Designing a nanobody against a DUF1905 domain-containing protein

The target is a DUF1905 domain-containing protein, and the site of interest is a patch of strands and loops rich in aromatic side chains.

Target sequence: MQQAYTFDGDLWAYGGEASWVFVTVPSEVSADIRARPRPPRPGFGSLKVGVRVGGTSWSTSIFPDAKSGCYVLPVKKAVRTAERLDDGDTLTVELTLRE

Starting nanobody sequence: EVQLVESGGGVVQPGGSLRLSCAASGFIDYNYVMHWVRQAPGKGPEWVSSIDYKSIIILYADSVKGRFTISRDNSKNTLYLQMNSLRPEDTALYYCARTYIDPDDPDDYSGRYDYSSQGTLVTVSS

Co-folded model of the target and the binder:
């Protein structure tokens, strides 16, 4: 059964010439995701998710930040363009764990 | 052309510490994630840690959390792994690796390294 979450967050830019833009998954949602059993796996340690923002749905990964204990969610340019989002905007995220 | 050269391996007693370095020659920018990977004798590769260009996203395997610290110095194009409280099971060939992640189509890049170093041996034994 897929687990789904809904939360609000603010877009923030990674900076430099990189086009990475993220939203931080709130601490309570991140803690719930982290507490779920999952098998160990090699690689980057990220989790695959389905995401919906406004009328746009896509698939991506969330990445744990060891310092904050929160996950960060990249919001790709195609989604930001389609939803008319800029850095600093607040958005409502529907996030579904795909693993 | 990118080359990755690691150093700092050796023999250490359990509970000891080592610091590995990985120098990159060639282009490394915001879209590259750097990793430490290890391979124990007779085993497959095991991902250890990853760090993004700005050191914002830092990841560790559960087996090393709290004992190992990844860092980087972008002015020297150098990646580091500080290994503390070493255990015999940490014995392995350690190498650094690089992954390109497209910000417009990011995926989980487990095991997808476009460049890897040859490795430096770490032996933890009494």
């Amino acid at each position: 059964m897929q687990q789904a979450y809904t939360f609000d967050g603010d877009l923030w830019a990674y900076g430099g010439e990189a086009s990475w833009v993220f939203v931080t998954v709130p601490s309570e949602v991140s803690a719930d995701i982290r507490a779920r059993p999952r098998p160990p796996r090699p690689g980057f340690g990220s989790l695959k998710v389905g995401v919906r923002v406004g009328g746009t749905s896509w698939s991506t990964s969330i990445f744990p930040d060891a310092k904050s204990g929160c996950y960060v969610l990249p919001v790709k340019k195609a989604v930001r363009t389609a939803e008319r989002l800029d850095d600093g905007d607040t958005l409502t995220v529907e996030l579904t764990l795909r693993e | 052309e990118v080359q990755l050269v690691e150093s700092g391996g050796g023999v250490v007693q359990p509970g000891g510490s080592l610091r590995l370095s990985c120098a990159a020659s060639g282009f490394i920018d915001y879209n590259y994630v750097m990793h430490w990977v290890r391979q124990a004798p007779g085993k497959g590769p095991e991902w250890v840690s990853s760090i993004d260009y700005k050191s914002i996203i830092i990841l560790y395997a559960d087996s090393v959390k709290g004992r190992f610290t990844i860092s980087r110095d972008n002015s020297k194009n150098t990646l580091y792994l500080q290994m503390n409280s070493l255990r015999p099971e940490d014995t392995a060939l350690y190498y650094c690796a690089r992954t390109y992640i497209d910000p417009d189509d990011p995926d989980d890049y487990s095991g997808r390294y476009d460049y890897s170093s040859q490795g430096t041996l770490v032996t933890v034994s009494s």

At this site, the target's loops present Y14, W20 and F44, while its strands contribute F22 and F63. Each round makes an edit to the binder and compares the variant with the current lead, the best design so far. All the structures, and all the gains, losses and ties, are computed rather than measured.

Round 1. What happens when D108->S replaces a binder aspartate with a small, neutral serine?

Result: Predicted affinity is about the same. D108 hydrogen-bonds to target S46, whereas the serine finds no lasting partner. Nearby, binder D107 gains contact with target T60, and binder P106 loses target P74. The hydrogen bond seems dispensable, and the starting design remains the current lead.

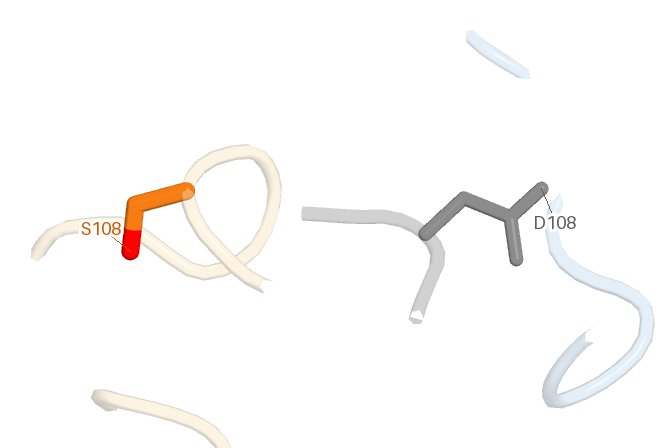
D108->S, with the old binder laid onto the new pose, the old side chain gray and the new one orange; target residues, blue in close-ups, are too distant to be drawn here. These views use one predicted model apiece and draw its polar contacts as dashes; the text follows the consensus of the predictions, so the two can differ.

Round 2. How does I56->F, an aromatic ring in place of a branched side chain, fare?

Result: The edit is predicted to be tolerated, with no real gain. The isoleucine rests against target Y14. Phenylalanine keeps that contact, reaches target W12 and forms a backbone hydrogen bond with target A66. However, binder H35 and W47 lose target F44, and binder I57 trades target F22 for F44. These changes may cancel out, and the edit is not kept.

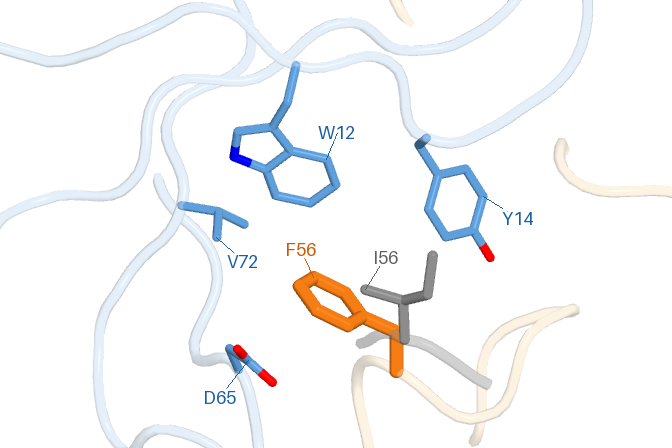
I56->F with target W12, Y14, D65 and V72.

Round 3. What about a long, positively charged side chain there, I56->R?

Result: Predicted affinity increases, and this variant becomes the current lead. Arginine gives up target Y14 to lie against target W12 and K67, forming a salt bridge with target D65 and a backbone hydrogen bond with target A66. Phenylalanine also reached W12 and A66, so the salt bridge is the likeliest source of the gain, apparently outweighing the nearby positive charge of K67.

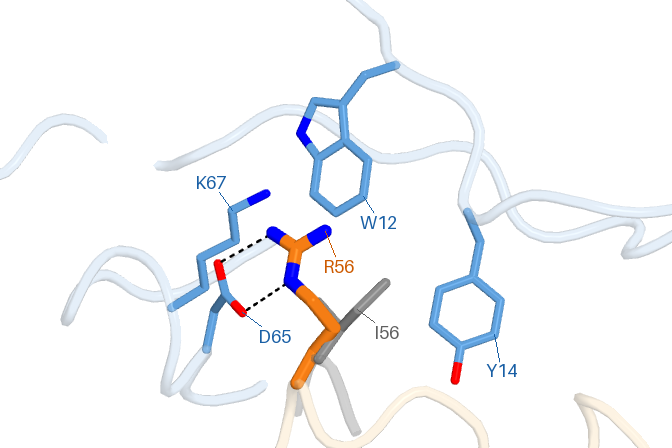
I56->R with target W12, Y14, D65 and K67.

Round 4. What does the charge reversal D52->R do?

Result: Predicted affinity decreases sharply. Binder D52 sits against target Y14 and hydrogen-bonds to it. With arginine, the complex cannot be modelled reliably, so there are no new contacts to inspect. A much longer side chain of opposite charge may simply not fit. D52 stays.

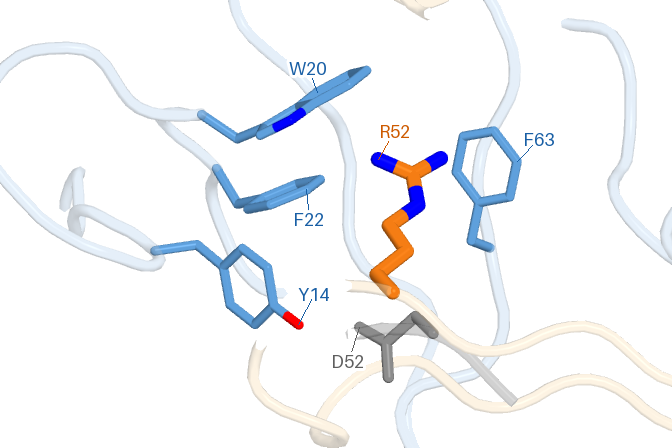
D52->R with target Y14, W20, F22 and F63.

Round 5. How does the binder respond to a large aromatic side chain through D108->Y?

Result: The variant is expected to be a stronger binder, and the edit is carried forward. In the lead it replaces, D108 has no stable contact with the target. Tyrosine reaches target W20 and F63, plausibly putting an idle position to work against aromatic surface. Binder D104 also gains a backbone hydrogen bond with target K77, which lies in a helix.

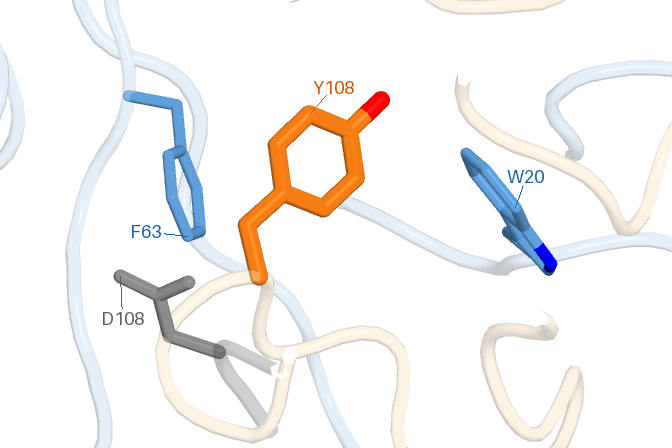
D108->Y with target W20 and F63, the old binder laid onto the new pose.

Round 6. What follows from R56->N, which keeps the position polar but makes it shorter and neutral?

Result: The edit is predicted to be severely damaging. No dependable binding arrangement emerges, so the cause is uncertain, although asparagine cannot reproduce the arginine's salt bridge to target D65. The current lead keeps R56.

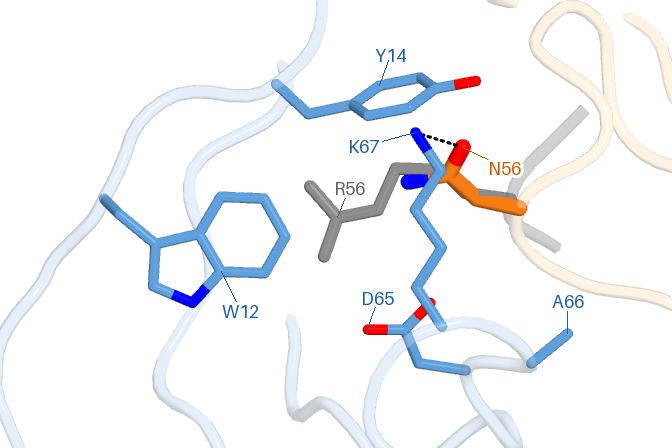
R56->N with target W12, Y14, D65, A66 and K67.

Round 7. What is the effect of removing a side chain altogether with N31->G?

Result: Predicted affinity decreases. Binder N31 hydrogen-bonds to target W20, which glycine only grazes. The lost bond is a likely cause, and glycine may also loosen the binder's loop. N31 is retained.

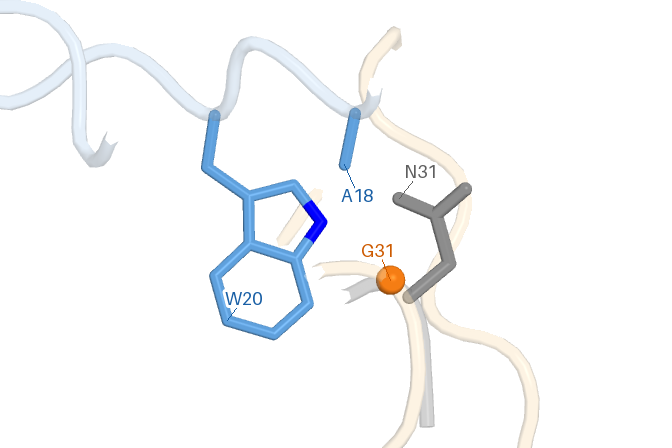
N31->G with target A18 and W20.

Round 8. Leucine resembles aspartate in its branching but is nonpolar, so how does D52->L fare?

Result: This variant is expected to be a much weaker binder and is set aside. It cannot be placed on the target with any confidence. Leucine has no way to make the aspartate's hydrogen bond to target Y14, which suggests that a similar shape is not enough.

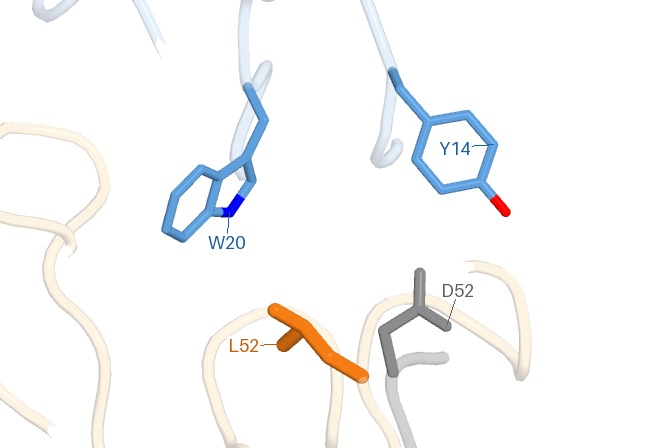
D52->L with target Y14 and W20.

Round 9. What happens when Y109->L exchanges a ring for a smaller aliphatic group?

Result: The edit is predicted to be damaging. Binder Y109 leans on target S46, while leucine makes no persistent contact. Its neighbour Y108 also loses target F63, so Y109 may help position this stretch of the binder. The tyrosine stays.

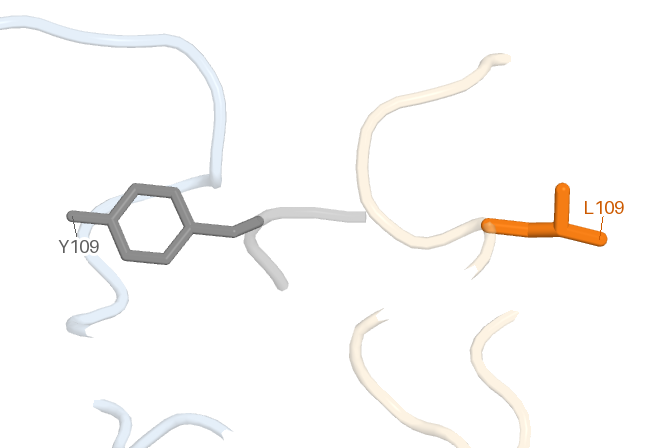
Y109->L, the old binder laid onto the new pose, with no target residue near enough to be drawn.

Round 10. How does K54->V, from a flexible lysine to a short, branched valine, play out?

Result: Predicted affinity decreases, and K54 is kept. The lysine touches target Y14 and hydrogen-bonds with it, involving the backbone of each residue. Valine still touches Y14 but loses the bonding. Binder Y53 also loses its backbone hydrogen bond to Y14, and binder D52 its close packing there, suggesting that the edit disturbs the whole loop's hold.

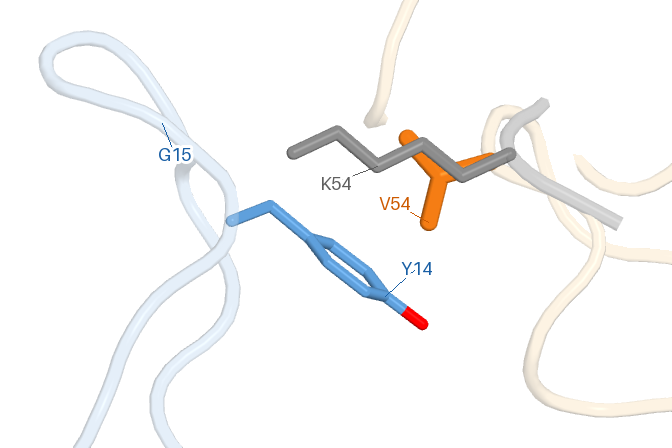
K54->V with target Y14 and G15.

Round 11. What does P106->F do, replacing a rigid proline in the binder's long third loop?

Result: The edit is predicted to be advantageous and joins the current lead. Proline contacts target W20 and P74. Phenylalanine keeps both and extends to target F22 and F63, while binder L59 also gains F63. The larger ring probably covers this hydrophobic cluster more completely.

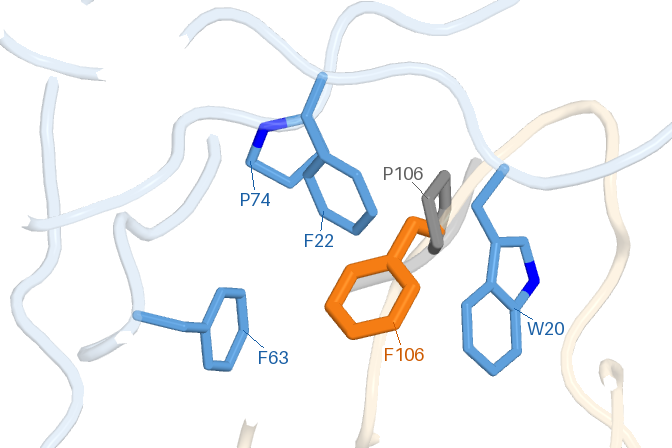
P106->F with target W20, F22, F63 and P74.

Round 12. How does a polar aromatic side chain compare with arginine in R56->Y?

Result: Predicted affinity decreases greatly. Tyrosine preserves the contacts with target W12 and K67 and the backbone bond to target A66, and it adds target Y14. What disappears is the salt bridge to target D65, and extra packing apparently cannot make up for it. R56 remains.

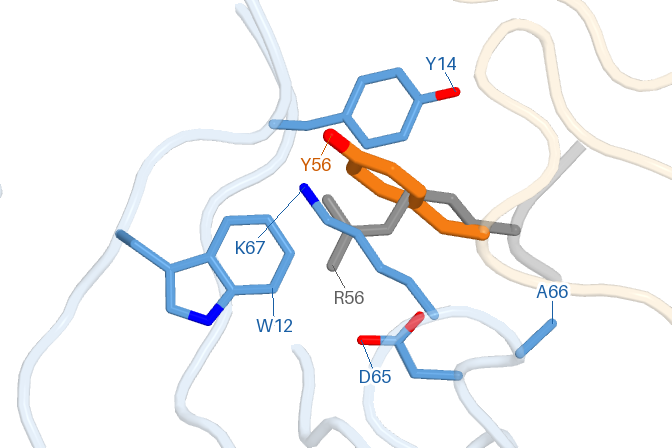
R56->Y with target W12, Y14, D65, A66 and K67.

Round 13. And what of R56->H, whose smaller ring can donate a hydrogen bond?

Result: The variant is expected to be a weaker binder, though the loss is milder than with tyrosine. Histidine keeps target K67 and A66, loses target W12, and meets target D65 with a hydrogen bond in place of the salt bridge. That bond may be a partial substitute, but the edit is not adopted.

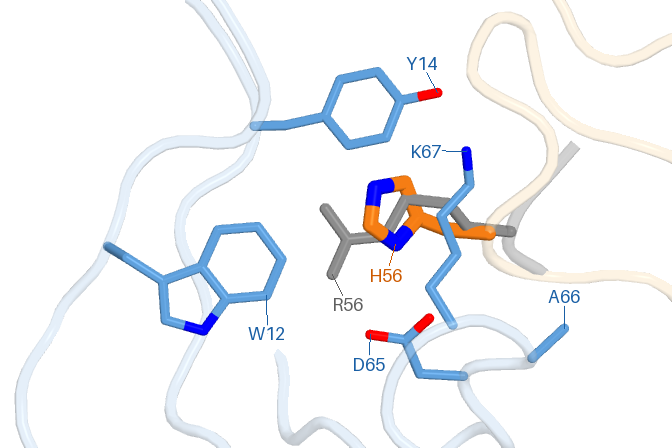
R56->H with target W12, Y14, D65, A66 and K67.

Round 14. With Y108 and F106 now in the binder, what happens when R56->I restores the starting residue?

Result: The reversal is predicted to be highly damaging. Isoleucine touches target Y14 and D65 and retains the backbone bond to target A66, but loses target W12 and K67. It offers only hydrocarbon to the charged D65, probably a poor exchange for a salt bridge. The current lead stands.

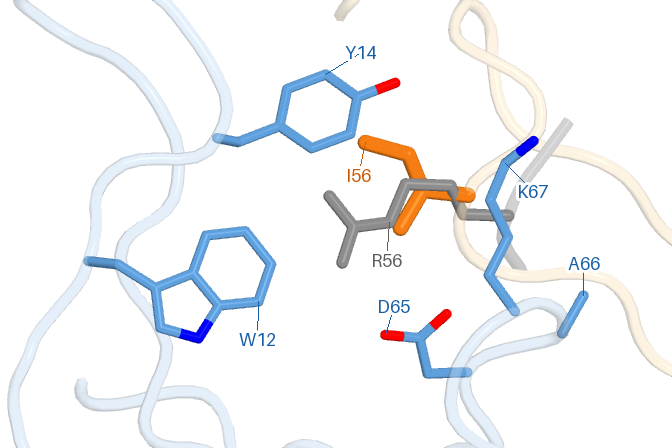
R56->I with target W12, Y14, D65, A66 and K67.

Round 15. What does a flexible, nonpolar side chain do in Y109->M?

Result: Predicted affinity is essentially unchanged. In the current lead, Y109 now lies against target F44 and hydrogen-bonds to target S46. Methionine keeps the F44 contact without the bond, which suggests that packing matters more here. With no clear gain, Y109 stays.

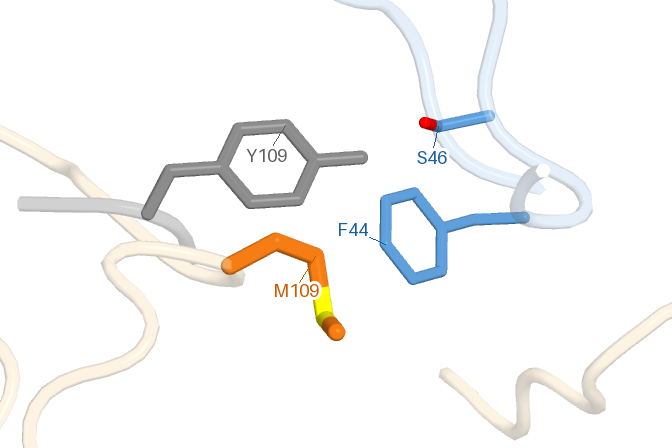
Y109->M with target F44 and S46.

Round 16. How does D52->L fare now that the current lead carries F106?

Result: Once again, predicted affinity decreases steeply. This time the contacts can be read: leucine touches target Y14 and W20 but lacks the aspartate's hydrogen bond to Y14. Binder K54 also loses its bond to the backbone of Y14, and binder Y30 no longer rests on that residue. D52, which is kept, appears to support a network around this target tyrosine.

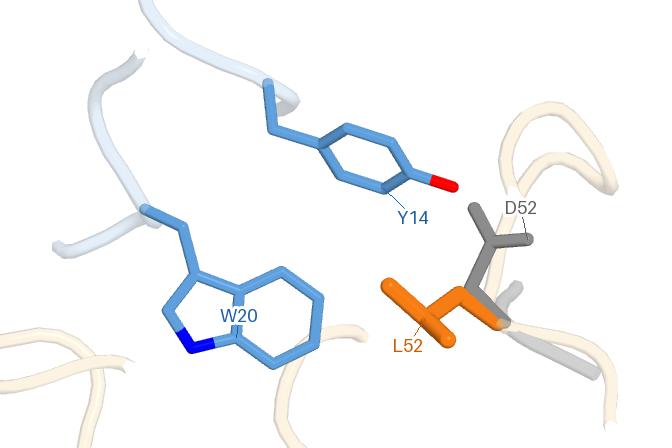
D52->L with target Y14 and W20.

Round 17. What comes of enlarging a hydrophobic side chain with I101->F?

Result: A weaker binder is expected. Phenylalanine keeps the isoleucine's packing and backbone hydrogen bond with target W20, and adds target F44. Binder N31 and V33 gain contacts too. Yet binder I57 loses target F22, binder L59 loses target F63, and binder D104 loses its backbone bond to target K77. The added bulk may shift the fit elsewhere, and I101 is retained.

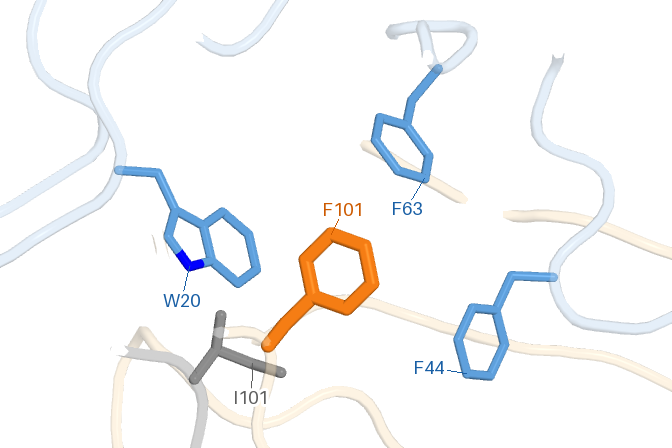
I101->F with target W20, F44 and F63.

Round 18. How does the interface take the larger ring system of Y109->W?

Result: The edit is predicted to be tolerated but brings no advantage, so the current lead is unchanged. Like methionine, tryptophan holds on to target F44 and gives up the hydrogen bond to target S46. The position seems to accept different shapes provided they reach the target, which leucine did not do steadily in an earlier lead.

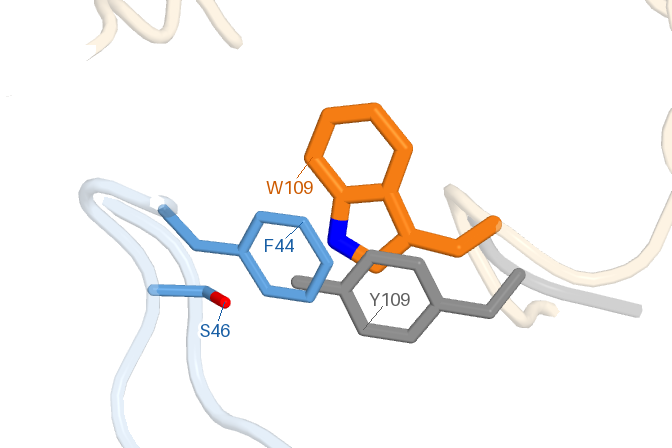
Y109->W with target F44 and S46.

Round 19. What is the effect of a compact, nonpolar side chain in R56->V?

Result: This variant is expected to be a far weaker binder, and R56 stays. Valine touches only target Y14, losing the salt bridge to target D65, the backbone bond to target A66 and the packing against target W12 and K67. Binder I58 picks up a contact with A66, evidently too little to compensate.

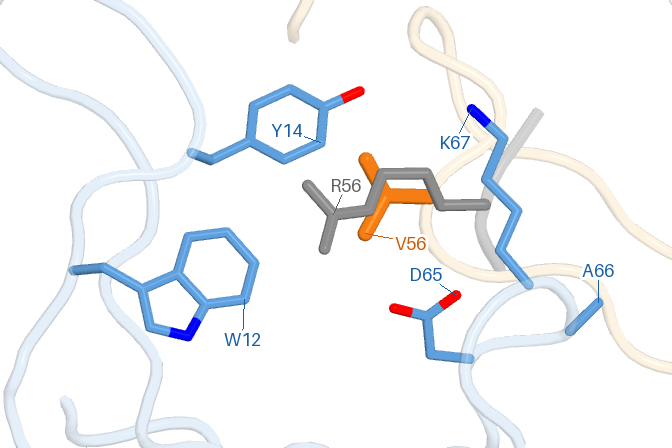
R56->V with target W12, Y14, D65, A66 and K67.

The best design overall is the lead established in round 11, carrying I56->R + P106->F + D108->Y. It is expected to be a much stronger binder than the starting design, and its interface is modelled with moderate confidence.

Final nanobody sequence: EVQLVESGGGVVQPGGSLRLSCAASGFIDYNYVMHWVRQAPGKGPEWVSSIDYKSRIILYADSVKGRFTISRDNSKNTLYLQMNSLRPEDTALYYCARTYIDPDDFDYYSGRYDYSSQGTLVTVSS

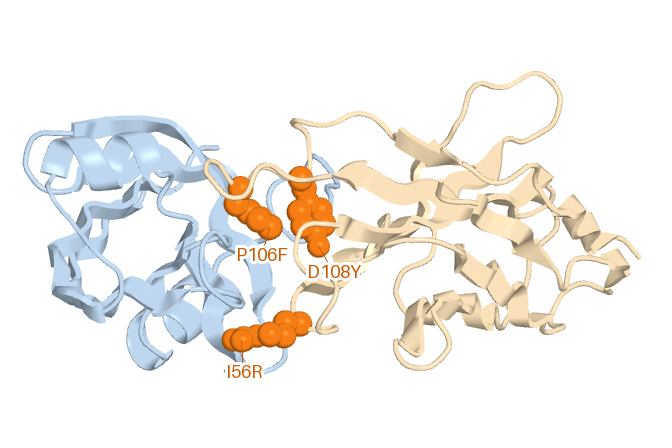
The whole final complex, with the target pale blue, the binder pale orange and the side chains that differ from the start as orange spheres.

So what does this target want from a binder? The predictions favor specific polar partners together with aromatic packing. At binder position 56 they favor arginine, most likely for its salt bridge to target D65. Around target Y14 they favor binder D52 and K54 with their hydrogen bonds, and near target W20 they prefer binder N31 to glycine. They favor binder F106 against the target's W20, F22, F63 and P74, with binder Y108 alongside on F63. Binder position 109 is more permissive, accepting tyrosine, methionine or tryptophan against target F44.

The predictions disfavor uncharged replacements for binder R56, leucine or arginine at 52, valine at 54, leucine at 109 and phenylalanine at 101. In these models, added hydrophobic surface helps where it covers the target's aromatic cluster and leaves the other contacts largely intact, and is best avoided where it costs the polar interactions with target Y14 or D65.